# Shaping a nanobody against yeast LSm5

The target is the U6 snRNA-associated Sm-like protein LSm5, from Saccharomycetaceae.

Target sequence: MSLLPDVLPLEVIDKTIGQAVWIILQSQPNREFTGTLIGFDDFVNVIIEDAVEWGIDPNDDFKEIIIMEHHGRMLLSGNNIAMLVPGGKR

Starting nanobody: QVQLVESGGGLVQPGGSLRLSCAASGFTERPRFAGWFRQDPGKEREFVAALSGGGGIIAYADSVKGRFTISRDNAKNTLYLQMNNPKPEDTAVYYCARLVYDTSDGGGKYYMYWGQGTQVTVSS

Backbone model:
Amino acid sequence: MSLLPDVLPLEVIDKTIGQAVWIILQSQPNREFTGTLIGFDDFVNVIIEDAVEWGIDPNDDFKEIIIMEHHGRMLLSGNNIAMLVPGGKR
Amino acid sequence: QVQLVESGGGLVQPGGSLRLSCAASGFTERPRFAGWFRQDPGKEREFVAALSGGGGIIAYADSVKGRFTISRDNAKNTLYLQMNNPKPEDTAVYYCARLVYDTSDGGGKYYMYWGQGTQVTVSS
């Protein structure tokens, strides 16, 4: 199974550099991040800045909550990314 | 059986409005992503809009920001795309999609499910 959806080609990702991005990780538990896309490589390893990690409210499945705010830059391995969506915001 | 069924497509005049619906059935897991894509024949599918599973994260392609609004009705298990002020370049087959983490086959995998599509034509 491909870990990256074929609906977000590299040309679209390149246009997202410097802008908000929403990343859904392959890992368990379900982990999602929003942040500023700083850069990426041909394997879609990405660097995001000031990432916000999102979880699900334990009392309401239809409400996301902020789990953690990361300061600075972080690297996400392309192997761990299920989906990268340009423009994700609250 | 899981199923996504789009409806509400058709002919619309520039500056008018149209609302697309995507009814979901048969899914046992909450989606990680629910959204809309569009495609002209012979081209790659293009992202339009998406909601996170809880609805707290919303994303739009730059080409539709301010004109299209994504929403959902959890009671009806239905995703919507409100298309205001459509332009001829919005003419396409519109597909709804869900990204689901499915553990029914063991170790868990992400699957992208697609509807069959609904044609939207914006008259020139």

The site lies mostly on the target's strands and their adjoining loops. With each chain numbered sequentially, the binder's F33 in CDR1 rests on target W22, M83 and V85. In CDR2, binder S52 and the backbone of G54, G55 and G56 hydrogen-bond to target E64, while binder I57 lies against target W22 and W54. CDR3 brings L99, Y110 and M112 to the area around target I24, A82 and M83.

Each variant is compared with the template, meaning the best design so far. All structures and outcomes here are computed, and none has been confirmed by experiment.

## I57->G + Y110->F

Is binding impaired by I57->G + Y110->F? Yes, it is predicted to be severely impaired. In the template, binder I57 touches target W22, T34, W54 and G88, while binder Y110 sits against target I24, Q26 and A82 and hydrogen-bonds to the L25 backbone. Glycine removes the former side chain and phenylalanine drops the latter's hydroxyl. Either loss could explain why the variant cannot be placed reliably.

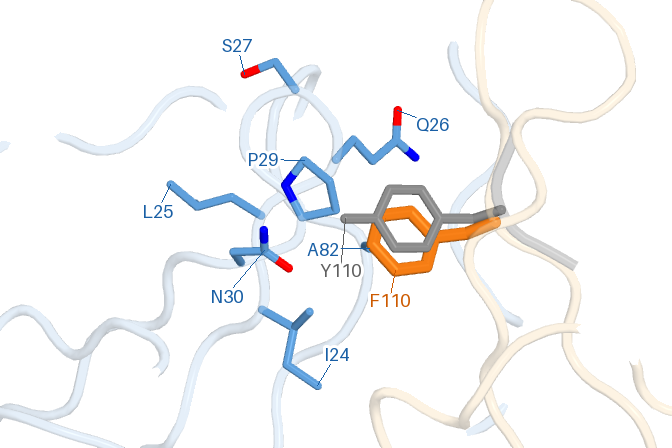
Y110->F near target I24, L25, Q26 and A82, with the old side chain gray, the new one orange and target residues blue. Throughout, dashed lines are the polar contacts of just the one model drawn; the text goes by what most predictions agree on, which may be fewer bonds.

## R32->D + S52->V

Should R32->D + S52->V be considered a gain-of-binding variant? No, a large loss is predicted, with no dependable bound structure. Binder R32 originally hydrogen-bonds to target N30, and binder S52 to target E64. Valine has no hydroxyl to offer, and aspartate may be repelled by the target's nearby E32.

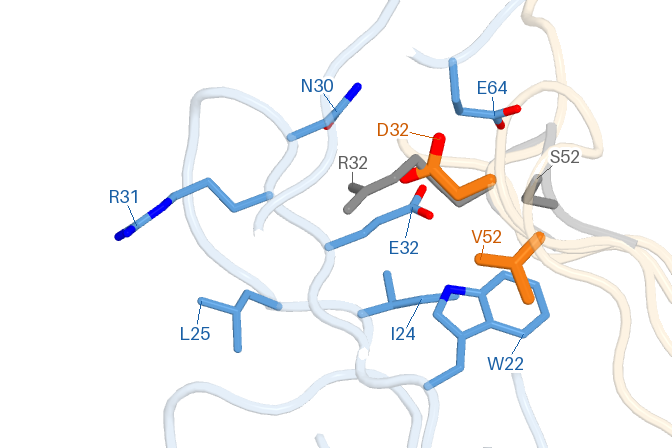
R32->D + S52->V laid onto the template's pose, near target W22, N30, E32 and E64.

## I58->T + L99->M + Y101->N + M112->F

Could I58->T + L99->M + Y101->N + M112->F weaken the interaction? Unlikely; the prediction is a stronger one. Binder F112 keeps methionine's contact with target M83, reaches target P5 and hydrogen-bonds through its backbone to target S2. Binder T58 preserves the backbone pairing with target K89.

Meanwhile, binder M99 touches target I24 but no longer M83, binder N101 only grazes target Q28, and binder Y110 leaves target I24. The new ring may outweigh these losses, though its effect is not isolated. This variant becomes the template.

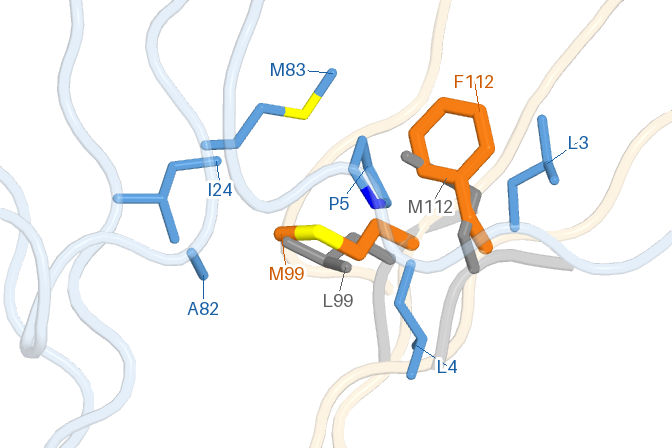
M112->F and L99->M beside target P5, I24 and M83.

## S52->G + F112->E

Does S52->G + F112->E hurt binding? Yes, it hurts predicted binding badly, leaving no convincing complex. Glycine gives up serine's hydrogen bond to target E64 and its contact with W22. Glutamate puts a charge where phenylalanine meets the nonpolar target P5 and M83. Both are plausible costs.

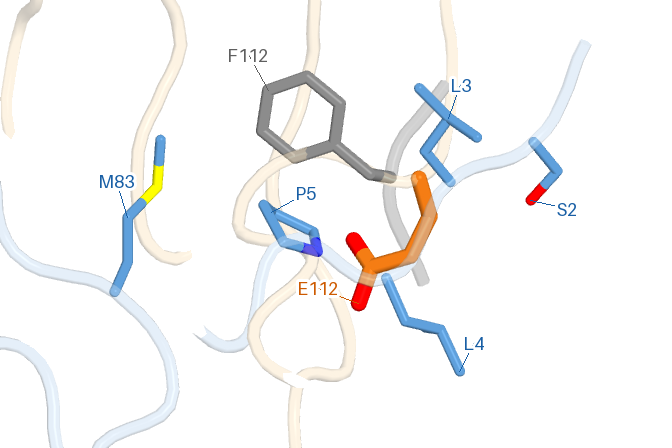
F112->E overlaid on the template's pose, with target S2, P5 and M83.

## I57->E + G107->I

Would one expect I57->E + G107->I to bind less well than the template? Yes, far weaker binding is expected, and its position on the target is uncertain. Binder I57 nestles against target W22 and W54, whose rings probably suit a hydrocarbon better than a carboxylate. Binder G107 merely brushes target Q28, but a branched residue there could distort CDR3.

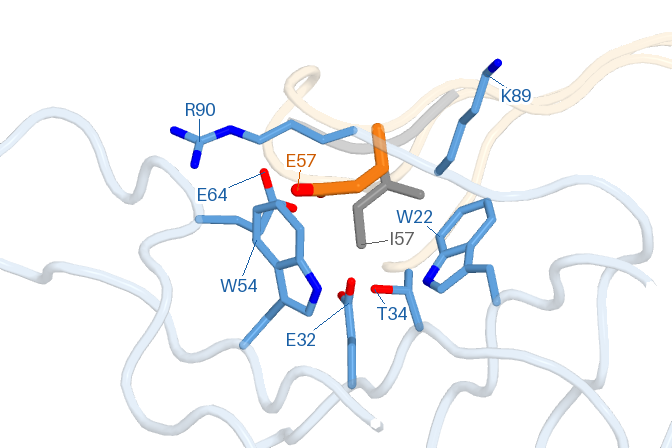
I57->E laid onto the template's pose, among target W22, T34, W54 and K89.

## L51->A + A59->D

How does L51->A + A59->D look for binding? Poor; computed binding deteriorates sharply. Binder L51 hardly reaches target W22, and binder A59 only skims target V85 through G88. These light contacts do not explain the loss, and the variant has no trustworthy pose to inspect.

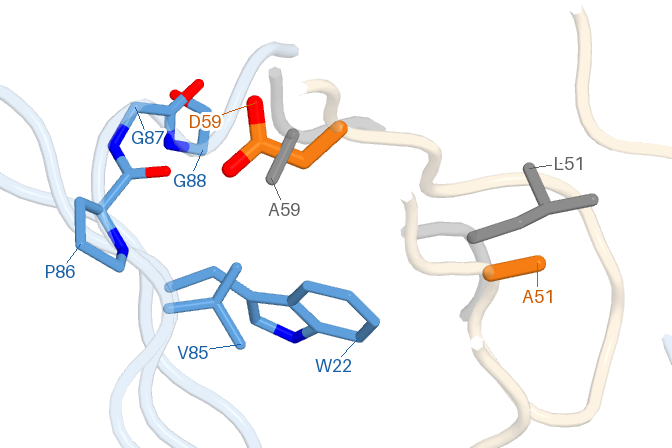
L51->A + A59->D near target W22 and V85 through G88.

## G53->I + T58->W + N101->T + Y110->H

Is binding impaired by G53->I + T58->W + N101->T + Y110->H? Yes, predicted binding is impaired. Binder W58 retains the backbone bond to target K89 and adds contact with R90. Binder H110 stays on target Q26 and A82 and hydrogen-bonds to the Q26 backbone, while binder positions 53 and 101 remain peripheral. Binder I57 does lose target G88, but the contacts give no clear reason for the decline.

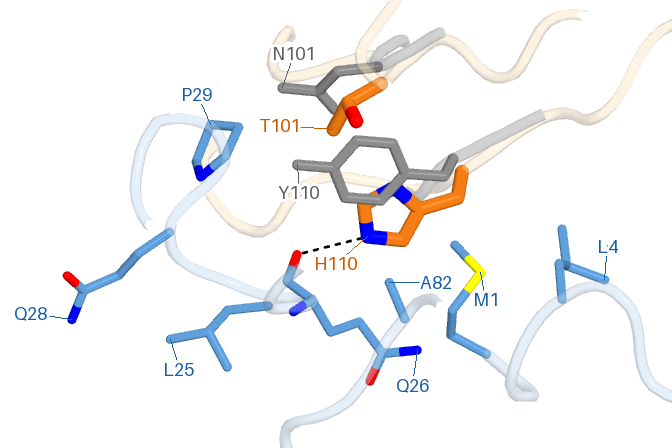
Y110->H and N101->T near target Q26, P29 and A82.

## G54->Q + G108->D

Does G54->Q + G108->D count as a gain in binding? No, it loses heavily in the prediction, and no reliable pose emerges. Binder G54 offers its backbone to target E64, in a turn that may need glycine's unusual freedom to bend. Binder G108 is only loosely near target Q28, though the added charge could also matter.

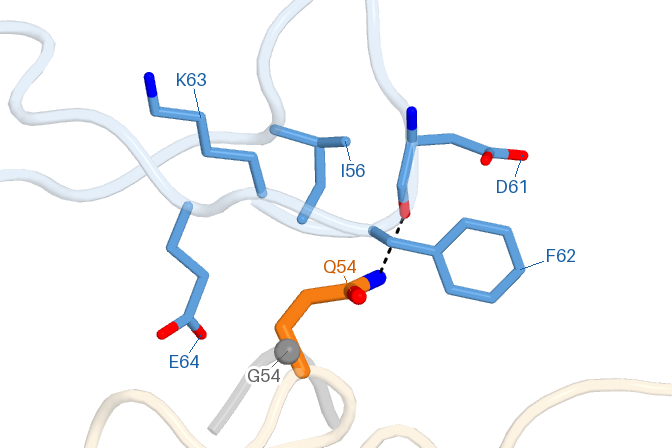
G54->Q beside target D61, F62 and E64.

## G54->A + F112->E

Could G54->A + F112->E weaken the interaction? Yes, it is predicted to weaken it greatly, with no settled binding position. Alanine adds just a methyl group to the turn that holds target E64, while glutamate again replaces the ring against target P5 and M83. Because F112->E also appears in an earlier losing variant, this says little about alanine alone.

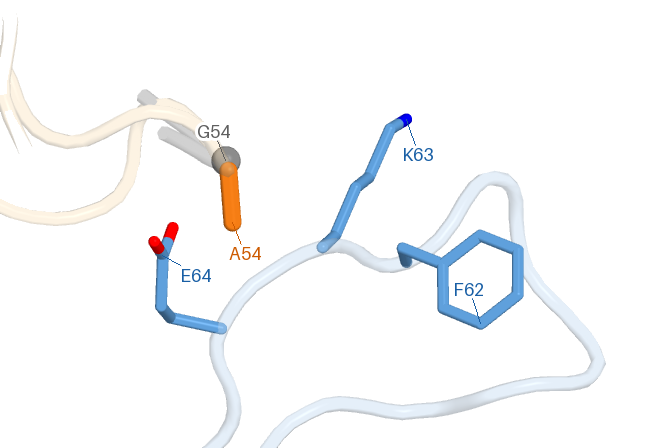
G54->A superimposed on the template's pose, with target F62, K63 and E64.

## G55->R + Y113->L

Does G55->R + Y113->L hurt binding? Yes, modelled binding suffers greatly, and the complex becomes uncertain. In the template, the backbone of binder G55 bonds to target E64, and binder Y113 scarcely meets target S2. Arginine might seem a natural partner for glutamate, but it could unsettle the turn. Leucine might separately disturb the base of CDR3.

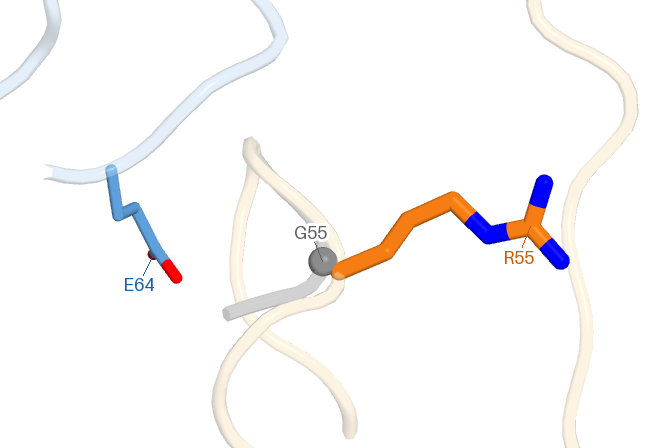
G55->R next to target E64.

## G54->F + G55->D + G108->M + F112->R

Would one anticipate weaker binding from G54->F + G55->D + G108->M + F112->R? Yes, much weaker binding is predicted, without a credible pose. Binder G54 and G55, whose backbones hold target E64, gain a bulky ring and a potentially repulsive charge. Arginine brings another charge to target P5 and M83, and methionine replaces a glycine near target Q28. The effects cannot be separated.

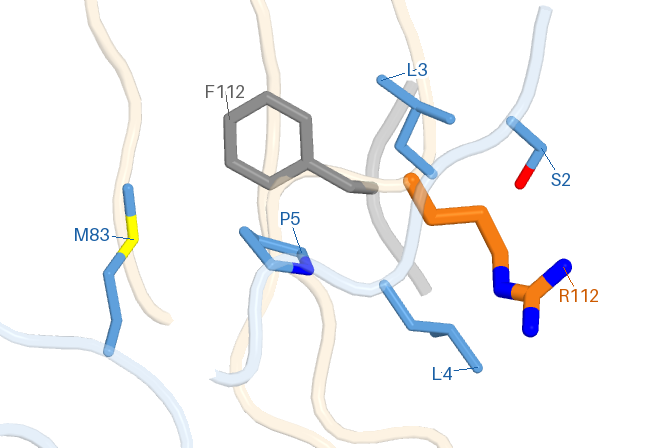
F112->R laid onto the template's pose, near target P5 and M83.

## G53->K + G54->R + G56->E + A59->F

How does G53->K + G54->R + G56->E + A59->F look for binding? Very poor; predicted binding drops steeply, and the binder finds no clear seat. Long, charged side chains now fill the glycine run that wraps target E64, and a ring replaces the alanine beside target V85 through G88. Crowding at either spot is a reasonable guess.

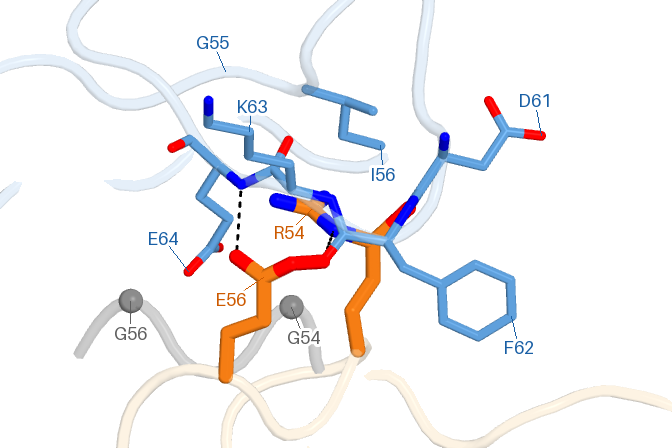
G54->R and G56->E near target D61, F62, K63 and E64.

## R32->K + F33->H

Is binding impaired by R32->K + F33->H? Yes, severely so in the prediction, which yields no firm pose. In this template, binder R32 forms a salt bridge with target E32, and binder F33 covers target W22, M83 and V85. Lysine keeps the charge but alters its reach, and histidine is a smaller, more polar ring that probably suits this greasy patch less well.

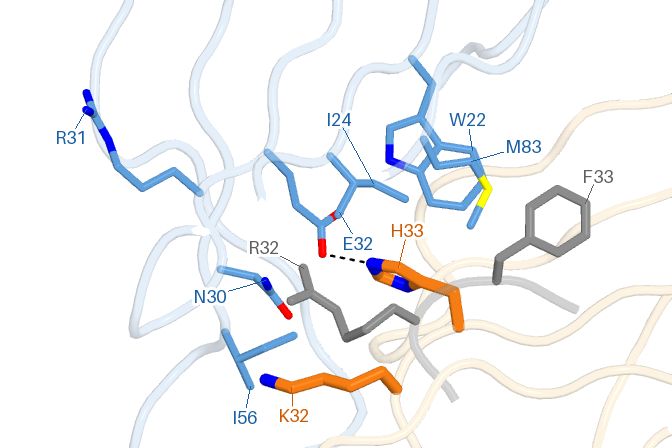
R32->K + F33->H beside target W22, E32 and M83.

## G56->S + N101->Y

Should G56->S + N101->Y be considered a gain-of-binding variant? Yes, the predicted gain is large. Binder S56 keeps the backbone bond to target E64, adds a side-chain hydrogen bond to it and rests against target W54. The restored binder Y101 leans on target P29, where asparagine only grazed Q28.

Binder Y110 also regains target I24, although binder R32 loses its salt bridge to target E32. Either swap could drive the gain, and both enter the template.

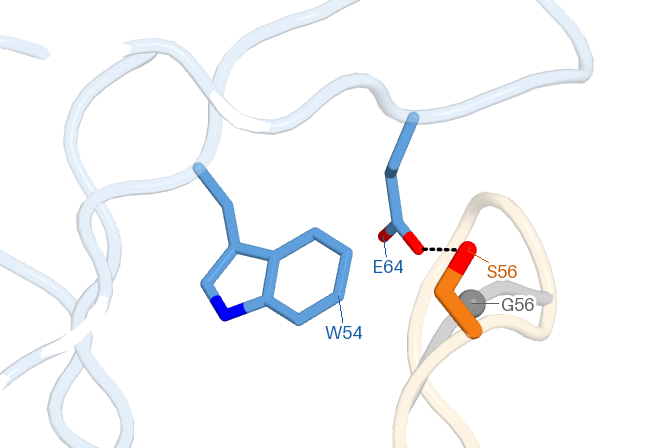
G56->S with target W54 and E64.

## F33->Y + G55->Y

Could F33->Y + G55->Y weaken the interaction? Yes, it is expected to weaken it. Binder Y33 still touches target W22 and V85 but loses M83, perhaps because the hydroxyl shifts the ring on this nonpolar surface. Binder Y55, like the glycine in the current template, has only glancing contact with target E64, so its bulk adds no evident packing.

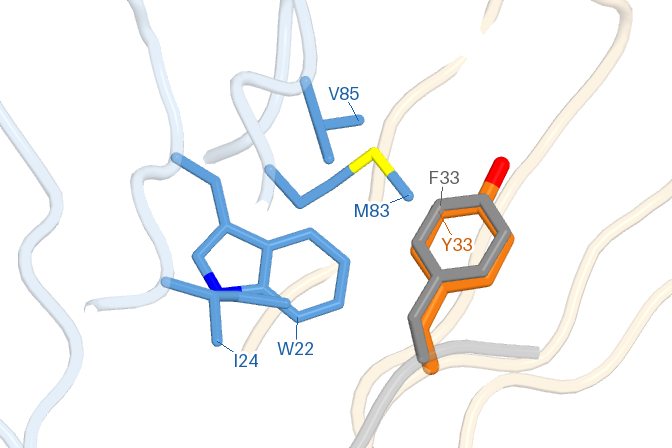
F33->Y among target W22, I24, M83 and V85.

## R32->N + M99->L

Does R32->N + M99->L hurt binding? No, it is predicted to help. Binder R32 is only loosely engaged in the template, whereas the shorter N32 sits on target I24 and hydrogen-bonds to target E32 and the P29 backbone. Binder L99 covers target I24 and M83, just as methionine does, and binder R30 gains a salt bridge with target E64. The contacts point toward asparagine without proving it responsible. Both swaps are carried forward.

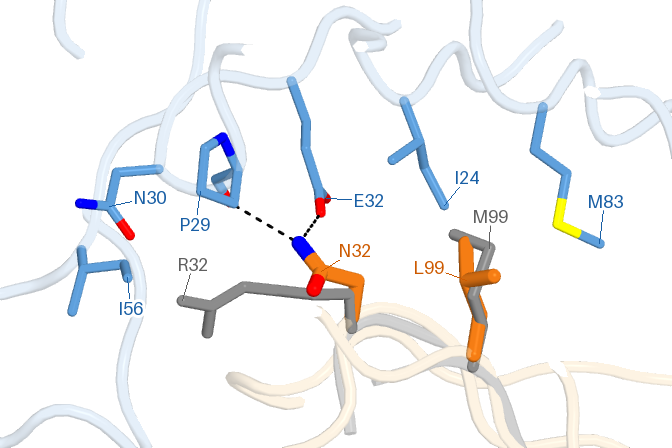
R32->N + M99->L near target I24, P29, E32 and M83.

## A59->P + F112->L

Would one expect A59->P + F112->L to bind less well than the template? Yes, far weaker binding is predicted. Binder P59 gains contact with target W22 and G87, while binder L112 touches target P5 instead of M83. Elsewhere, binder R30 loses its salt bridge, N32 slips off target I24, and binder I57 leaves target G88. Such scattered losses suggest a shift across the interface.

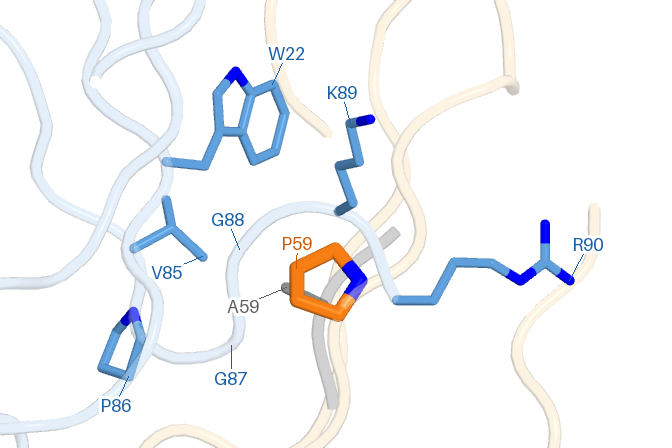
A59->P beside target W22 and V85 through R90.

## The design with R32->N + G56->S + I58->T + M112->F

The best design overall is the template produced by R32->N + M99->L. With binder positions 99 and 101 back to their original residues, it differs from the start by four swaps. Its predicted binding is far better, and its interface is modelled with confidence.

Final sequence: QVQLVESGGGLVQPGGSLRLSCAASGFTERPNFAGWFRQDPGKEREFVAALSGGGSITAYADSVKGRFTISRDNAKNTLYLQMNNPKPEDTAVYYCARLVYDTSDGGGKYYFYWGQGTQVTVSS

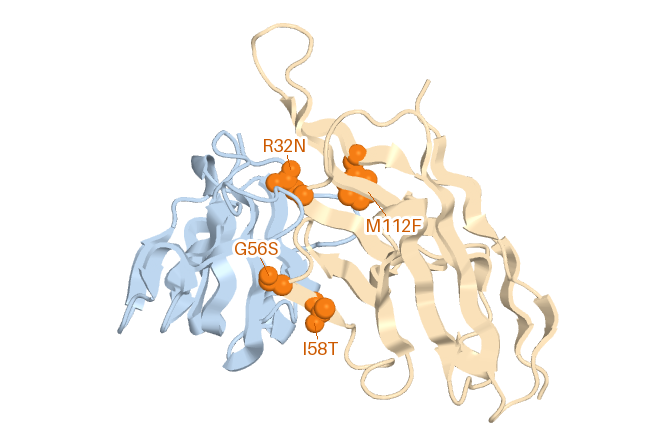
The final complex, with the target pale blue, the binder pale orange and side chains that differ from the start as orange spheres.

## What LSm5 wants from a binder

The predictions favor nonpolar cover for the target's W22, I24, W54, M83 and V85. On the binder, that means phenylalanine at 33 and 112, isoleucine at 57, and leucine or methionine at 99. Binder Y101 and Y110 extend the cover to target P29, with Y110 also bonding to the target's L25 backbone.

The polar contacts favor compact side chains. Binder S52, G54, G55 and S56 cradle target E64 with backbone and hydroxyl hydrogen bonds, and the longer binder R30 supplies a countercharge. Binder N32 fits between target I24, P29 and E32. Binder position 58 pairs with target K89 through its backbone, a bond that persists with isoleucine, threonine or tryptophan.

The predictions disfavor variants with charge at binder 57 or 112, a more polar ring at 33, a replacement for S52 or A59, or large side chains from 53 through 56. Since every variant combines swaps, these are patterns rather than verdicts on single residues. Together they favor a binder that keeps the hydrophobic patch covered and its CDR2 turn small enough to wrap target E64.